A phenylalanine in a loop just beyond a helix is the landmark of this site on the target, a mycothiol acetyltransferase from Cyanobacteriota. A helical minibinder of 94 residues was set against the site and varied one substitution at a time. Each variant was compared with the template, meaning the best design up to that point. All structures and changes in binding described here were predicted by computation rather than observed in an experiment.

Target sequence: MIDCSRIQFDEDKSKIDLLQLRELFNLTAFWAIDRRLEDLETAIDHSDPVVTVWNERQLIGFARATSDGIYRATIWDVIVHPDYQGAGLGRKLVETVLAHPRMNRVERVYLMTTNQQQFYQRIGFQNNAMTTMVLFNRYPEEFSYPAIEVKKKRSL

Starting binder: MKKLDKEIKKLEKIADEMEKSSKENGGRLSDEDLKLLLDILGNNVYQKLIKALFKIPPKSEKERAEIEERKERVKAIFKKLNRVHDNHVYAINQ

In the starting model, the binder's second, third and fourth helices met around that phenylalanine, target Phe30. Helix 3 also reached the target loop running from His81 to Gln85, while helix 4 passed target Ile33 and Asp34 on its way to Phe136 and Tyr145.

## Ile50→Val

With Ile50→Val in binder helix 3, the complex was predicted to stay about as strong as before. Isoleucine had rested against target Leu27, and valine, one carbon smaller, kept that contact, although binder Phe54 lost touch with target His81. The shorter hydrophobic side chain apparently served about as well, and the template was unchanged.

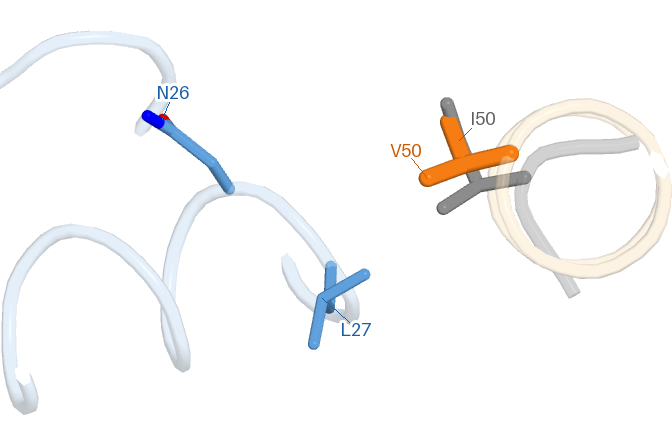
Binder Ile50→Val is shown with the old side chain in gray, the new one in orange, and target Asn26 and Leu27 in blue. Only one of the repeated predictions is pictured each time, with dashes for its possible hydrogen bonds; some don't hold up in repeat predictions, and the text doesn't count them.

## Lys79→Leu

In the Lys79→Leu variant, the binder's modelled hold on the target was essentially unchanged. This helix 4 lysine had lain against target Ile33 and Asp34, forming a salt bridge with the aspartate. Leucine kept only the Ile33 contact, and binder Phe54 again parted from target His81. This particular salt bridge therefore seemed dispensable, but with nothing gained, Lys79 stayed.

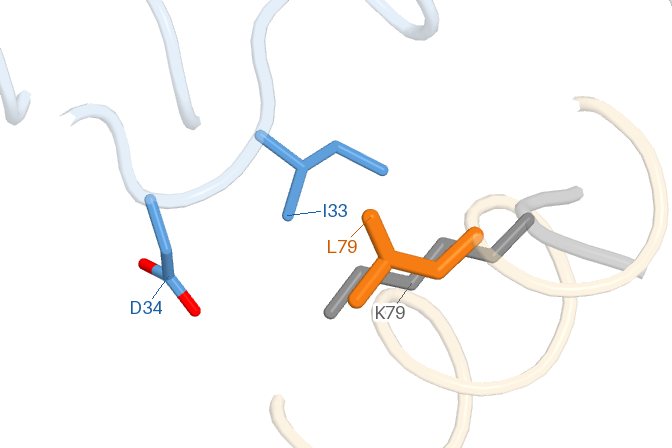
Binder Lys79→Leu is shown beside target Ile33 and Asp34.

## Asn87→Ala

When Asn87→Ala was put into the binder, predicted affinity for the target held steady. The asparagine, on helix 4, had only grazed target Glu142 and Phe143, whereas alanine settled against Phe143. A methyl group suits an aromatic neighbour, but so small a contact probably added little, and the substitution was not kept.

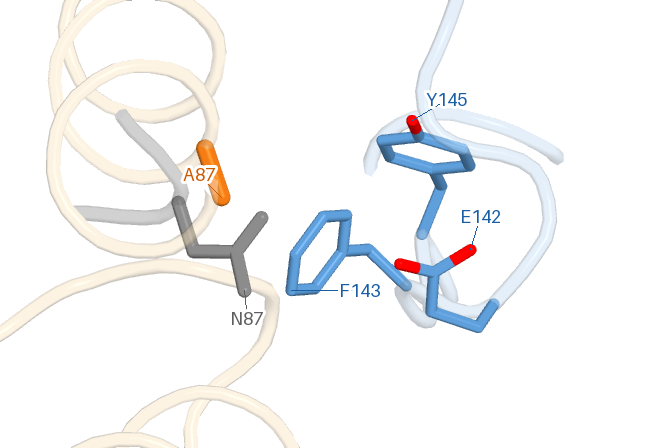
Binder Asn87→Ala is shown with target Glu142, Phe143 and Tyr145.

## Tyr46→Ser

Following Tyr46→Ser, the complex showed severely impaired binding in the prediction. From helix 3, the tyrosine had hydrogen-bonded to the backbone of target Asn26 and fitted against Asn26, Thr28, Ala29, Phe30 and Ile33. The serine variant could not be placed reliably on the target, so its contacts were unknown. Serine has a hydroxyl too, but presumably could neither reach as far nor fill the space left by the ring. Tyr46 was retained.

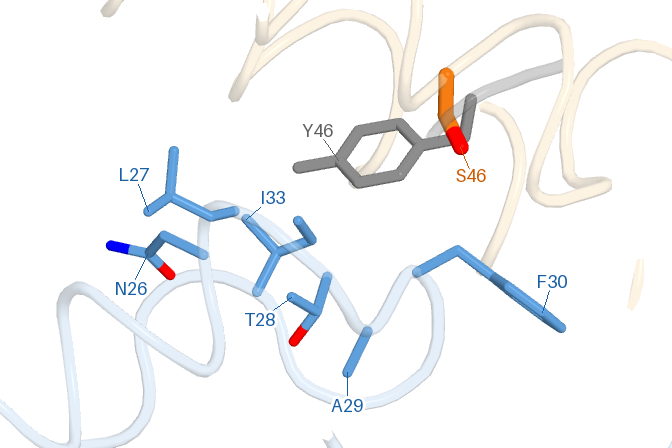
Binder Tyr46→Ser is shown with target Asn26 through Phe30 and Ile33.

## Lys75→Ile

Given Lys75→Ile, the model expected diminished binding. This helix 4 lysine had run alongside target Asn26 and Ile33 and paired its charge with Asp34. No trustworthy arrangement of the complex emerged for the variant. A plausible reading is that a shorter, branched, uncharged side chain could not replace lysine's combination of reach and charge. The template kept Lys75.

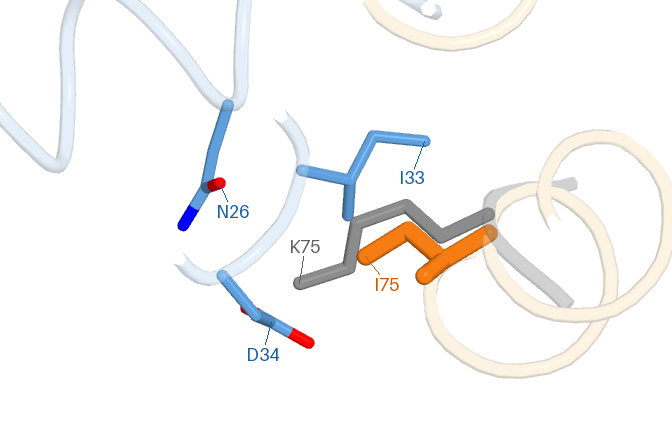
Binder Lys75→Ile is shown near target Asn26, Ile33 and Asp34.

## Phe54→Asp

After Phe54→Asp, the computed strength of the complex remained much the same. The helix 3 phenylalanine had contacted target Leu27 and His81, while aspartate merely brushed Leu27. The binder also shifted: its Gln47 gained contact with target Pro82 but lost a hydrogen bond to the backbone of target Thr28, and its Lys79 no longer leaned on target Asp34. The contacts did not clearly explain why these losses cost so little. The variant was not carried forward.

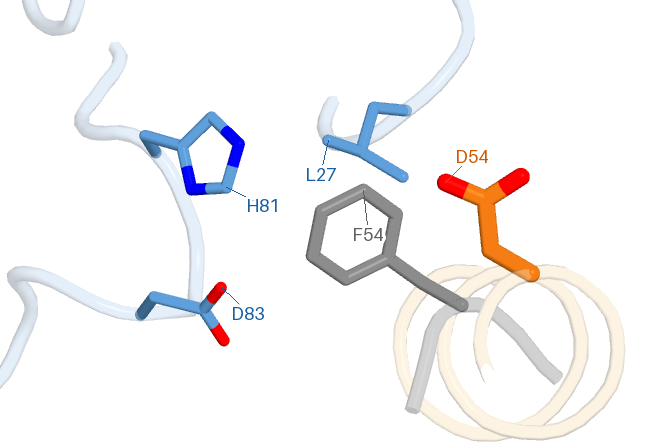
Binder Phe54→Asp is shown with target Leu27, His81 and Asp83.

## Tyr46→Met

In the Tyr46→Met variant, the binder's predicted grip on the target was weaker, and the complex was too uncertain for contacts to be read. Methionine cannot supply tyrosine's hydrogen bond to the target Asn26 backbone, nor a flat ring beside Phe30 and Ile33. The penalty was smaller than with serine, suggesting that hydrophobic bulk did part of the tyrosine's job. Tyr46 stayed in place.

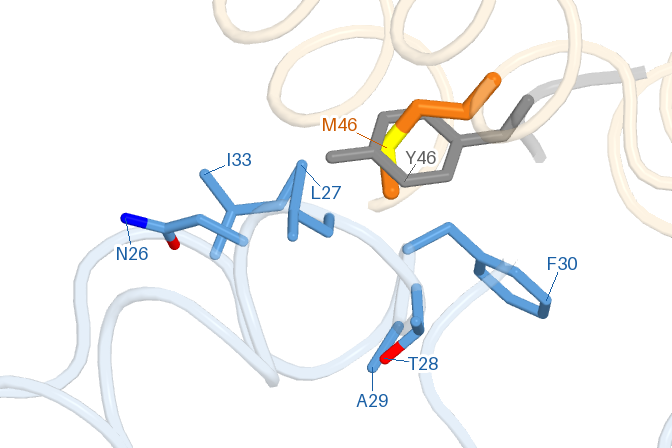
Binder Tyr46→Met is shown beside target Asn26 through Phe30 and Ile33.

## Tyr90→Thr

When Tyr90→Thr was introduced, computed affinity stayed roughly level. Near the end of helix 4, the tyrosine had sat against target Phe136 and Tyr145, whereas threonine scarcely reached Phe136. An aromatic contact can look substantial yet contribute little, perhaps here because binder Asp86 and Val89 also covered Phe136. The template was left as it was.

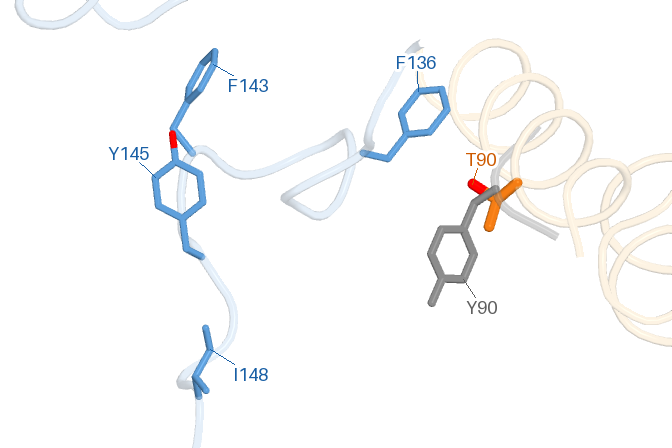
Binder Tyr90→Thr is shown with target Phe136, Phe143, Tyr145 and Ile148.

## Phe78→Ile

Following Phe78→Ile, the modelled complex showed impaired binding. This helix 4 phenylalanine had made only glancing contact with target Phe30 and Ile33, and the variant gave no dependable bound structure. Such light contacts did not account for the loss. The ring may instead have supported the binder's own packing just behind the interface. Phe78 was kept.

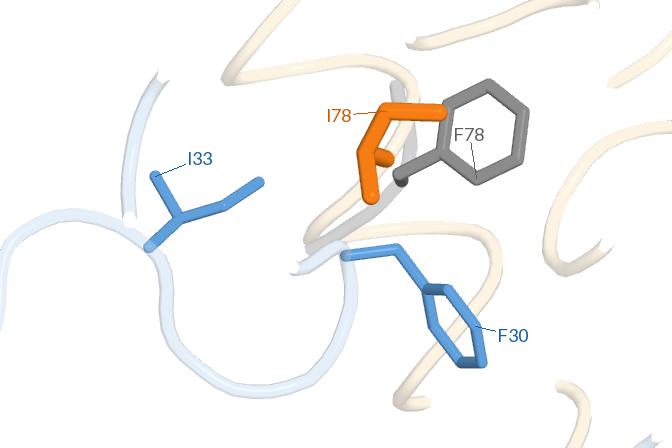
Binder Phe78→Ile is shown near target Phe30 and Ile33.

## Tyr90→Met

Given Tyr90→Met, the model expected binding to be largely unaltered. Methionine preserved the tyrosine's contacts with target Phe136 and Tyr145, while elsewhere binder Phe54 drew away from target His81. Together with the threonine variant, this suggested a tolerant position, since keeping or losing the packing made little difference. The template still carried Tyr90.

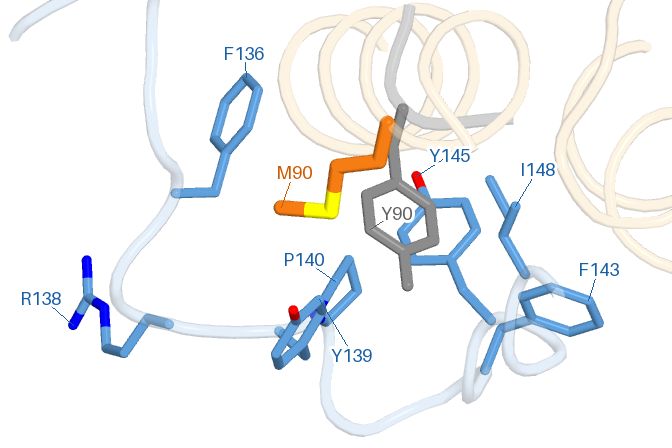
Binder Tyr90→Met is shown among target residues including Phe136, Phe143, Tyr145 and Ile148.

## Lys51→Tyr

Owing to Lys51→Tyr, the complex was predicted to strengthen. The helix 3 lysine had touched only target Pro82, but tyrosine lay against both Pro82 and Asp83 and hydrogen-bonded to Asp83. Binder Gln47 also gained contact with Pro82, while binder Lys55 lost its salt bridge to Asp83 and binder Phe54 lost its contact with target His81.

Aromatic rings sit well against proline, and a tyrosine hydroxyl is a good donor to a carboxylate, so the new interactions probably outweighed those given up. This variant became the template.

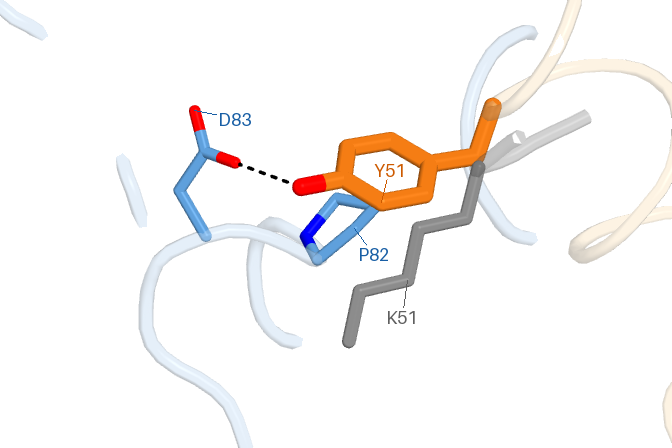
Binder Lys51→Tyr is shown with target Pro82 and Asp83.

## Lys75→Ser

In the Lys75→Ser variant, built on the Tyr51 template, the binder's computed hold was weaker. Serine just skimmed target Ile33, giving up the lysine's packing against Asn26 and Ile33 and its salt bridge to Asp34. Binder Tyr51 gained contact with target His81, and binder Glu72 no longer sat near the like-charged Asp34, but these changes evidently did not compensate. Both a hydrophobic and a small polar replacement had now fared worse, pointing to a need for length, positive charge or both. Lys75 remained.

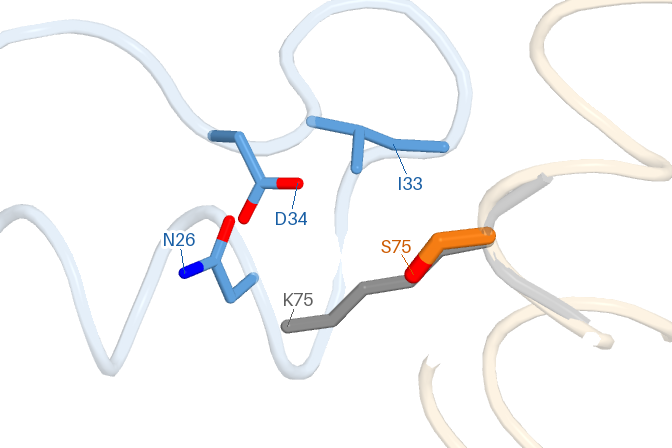
Binder Lys75→Ser is shown beside target Asn26, Ile33 and Asp34.

## Leu41→Arg

When Leu41→Arg was put into binder helix 2, predicted affinity rose. Leucine and arginine both rested against target Phe30, so the contacts alone did not explain the gain. Arginine can lay its long side chain and flat, charged end against an aromatic ring, which makes a cation–π interaction one possibility. Arg41 joined Tyr51 in the template.

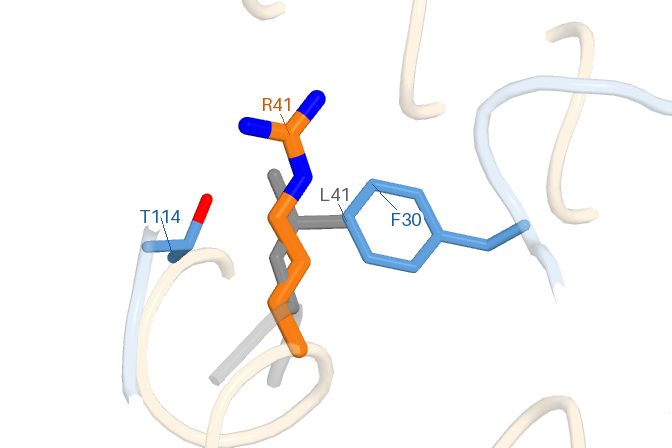
Binder Leu41→Arg is shown with target Phe30 and Thr114.

## Ile50→Met

Following Ile50→Met, the complex showed improved binding in the model. Methionine contacted target Leu27, just as isoleucine had, and the differences appeared nearby. Binder Gln47 hydrogen-bonded to the target Thr28 backbone and binder Phe54 met target His81, both as in the starting design. Valine had made little difference on the earlier template, so the longer, more flexible methionine may have let helix 3 seat itself better. Met50 was carried forward.

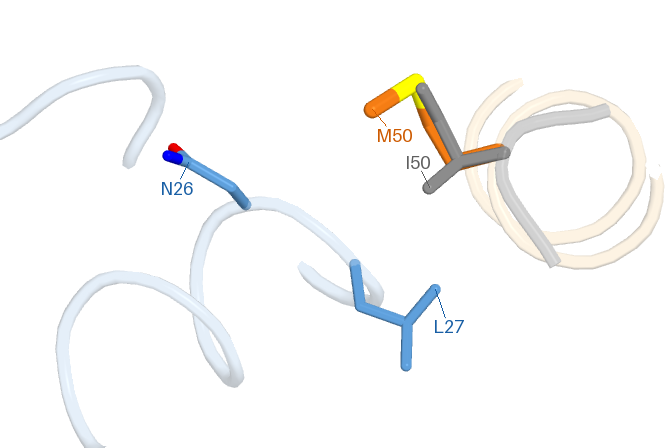
Binder Ile50→Met is shown near target Asn26 and Leu27.

## Phe78→His

Given Phe78→His, the model expected reduced binding. Like phenylalanine, histidine lay at the fringe of target Phe30 and Ile33, but binder Gln47 lost its hydrogen bond to the target Thr28 backbone. Neither a smaller polar ring nor the aliphatic isoleucine had matched phenylalanine, consistent with a large nonpolar ring supporting the interface indirectly. The substitution was set aside.

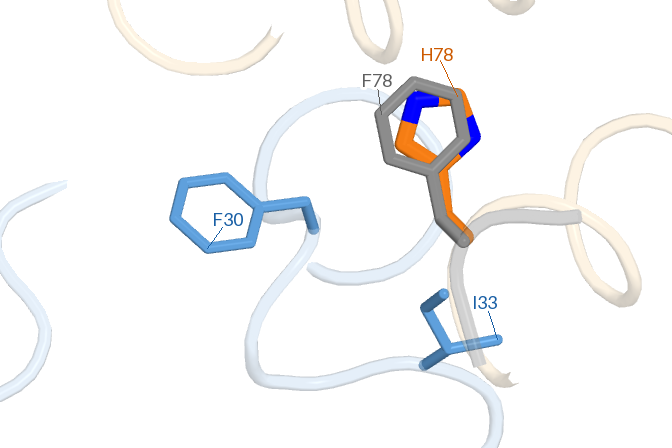
Binder Phe78→His is shown with target Phe30 and Ile33.

## The resulting design

The best design overall combined Leu41→Arg, Ile50→Met and Lys51→Tyr, and its predicted binding was far better than that of the starting binder.

Final binder: MKKLDKEIKKLEKIADEMEKSSKENGGRLSDEDLKLLLDIRGNNVYQKLMYALFKIPPKSEKERAEIEERKERVKAIFKKLNRVHDNHVYAINQ

Its interface was modelled with confidence. In that model, binder Arg41 touched target Thr114 as well as Phe30 and made a backbone hydrogen bond with Asn115.

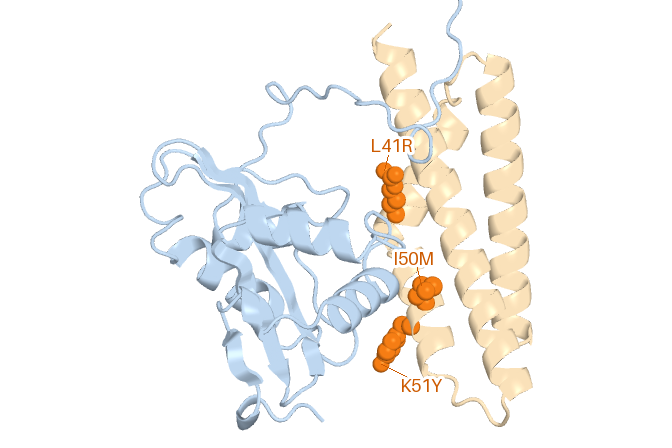
The whole final complex is shown with the target in pale blue, the binder in pale orange and the side chains that differ from the start as orange spheres.

## What the target wants from a binder

The predictions favored an interface centred on binder Tyr46, whose ring and hydroxyl engaged the target stretch from Asn26 to Ile33. They also favored a long, positively charged lysine at binder position 75, beside target Ile33 and Asp34, and a large nonpolar ring at position 78. Around this core, the preferred binder residues were arginine at 41 against target Phe30, flexible methionine at 50 against target Leu27, and tyrosine at 51 to cover target Pro82 and hydrogen-bond to Asp83. Binder Gln47 and Asn82 added hydrogen bonds to the target backbone, though neither was varied.

Binder positions 54, 79, 87 and 90 tolerated the substitutions tried, with no clear predicted benefit. The changes to avoid, according to the predictions, were removing the tyrosine ring at 46, putting a shorter, uncharged residue at 75, and making the side chain at 78 smaller or more polar.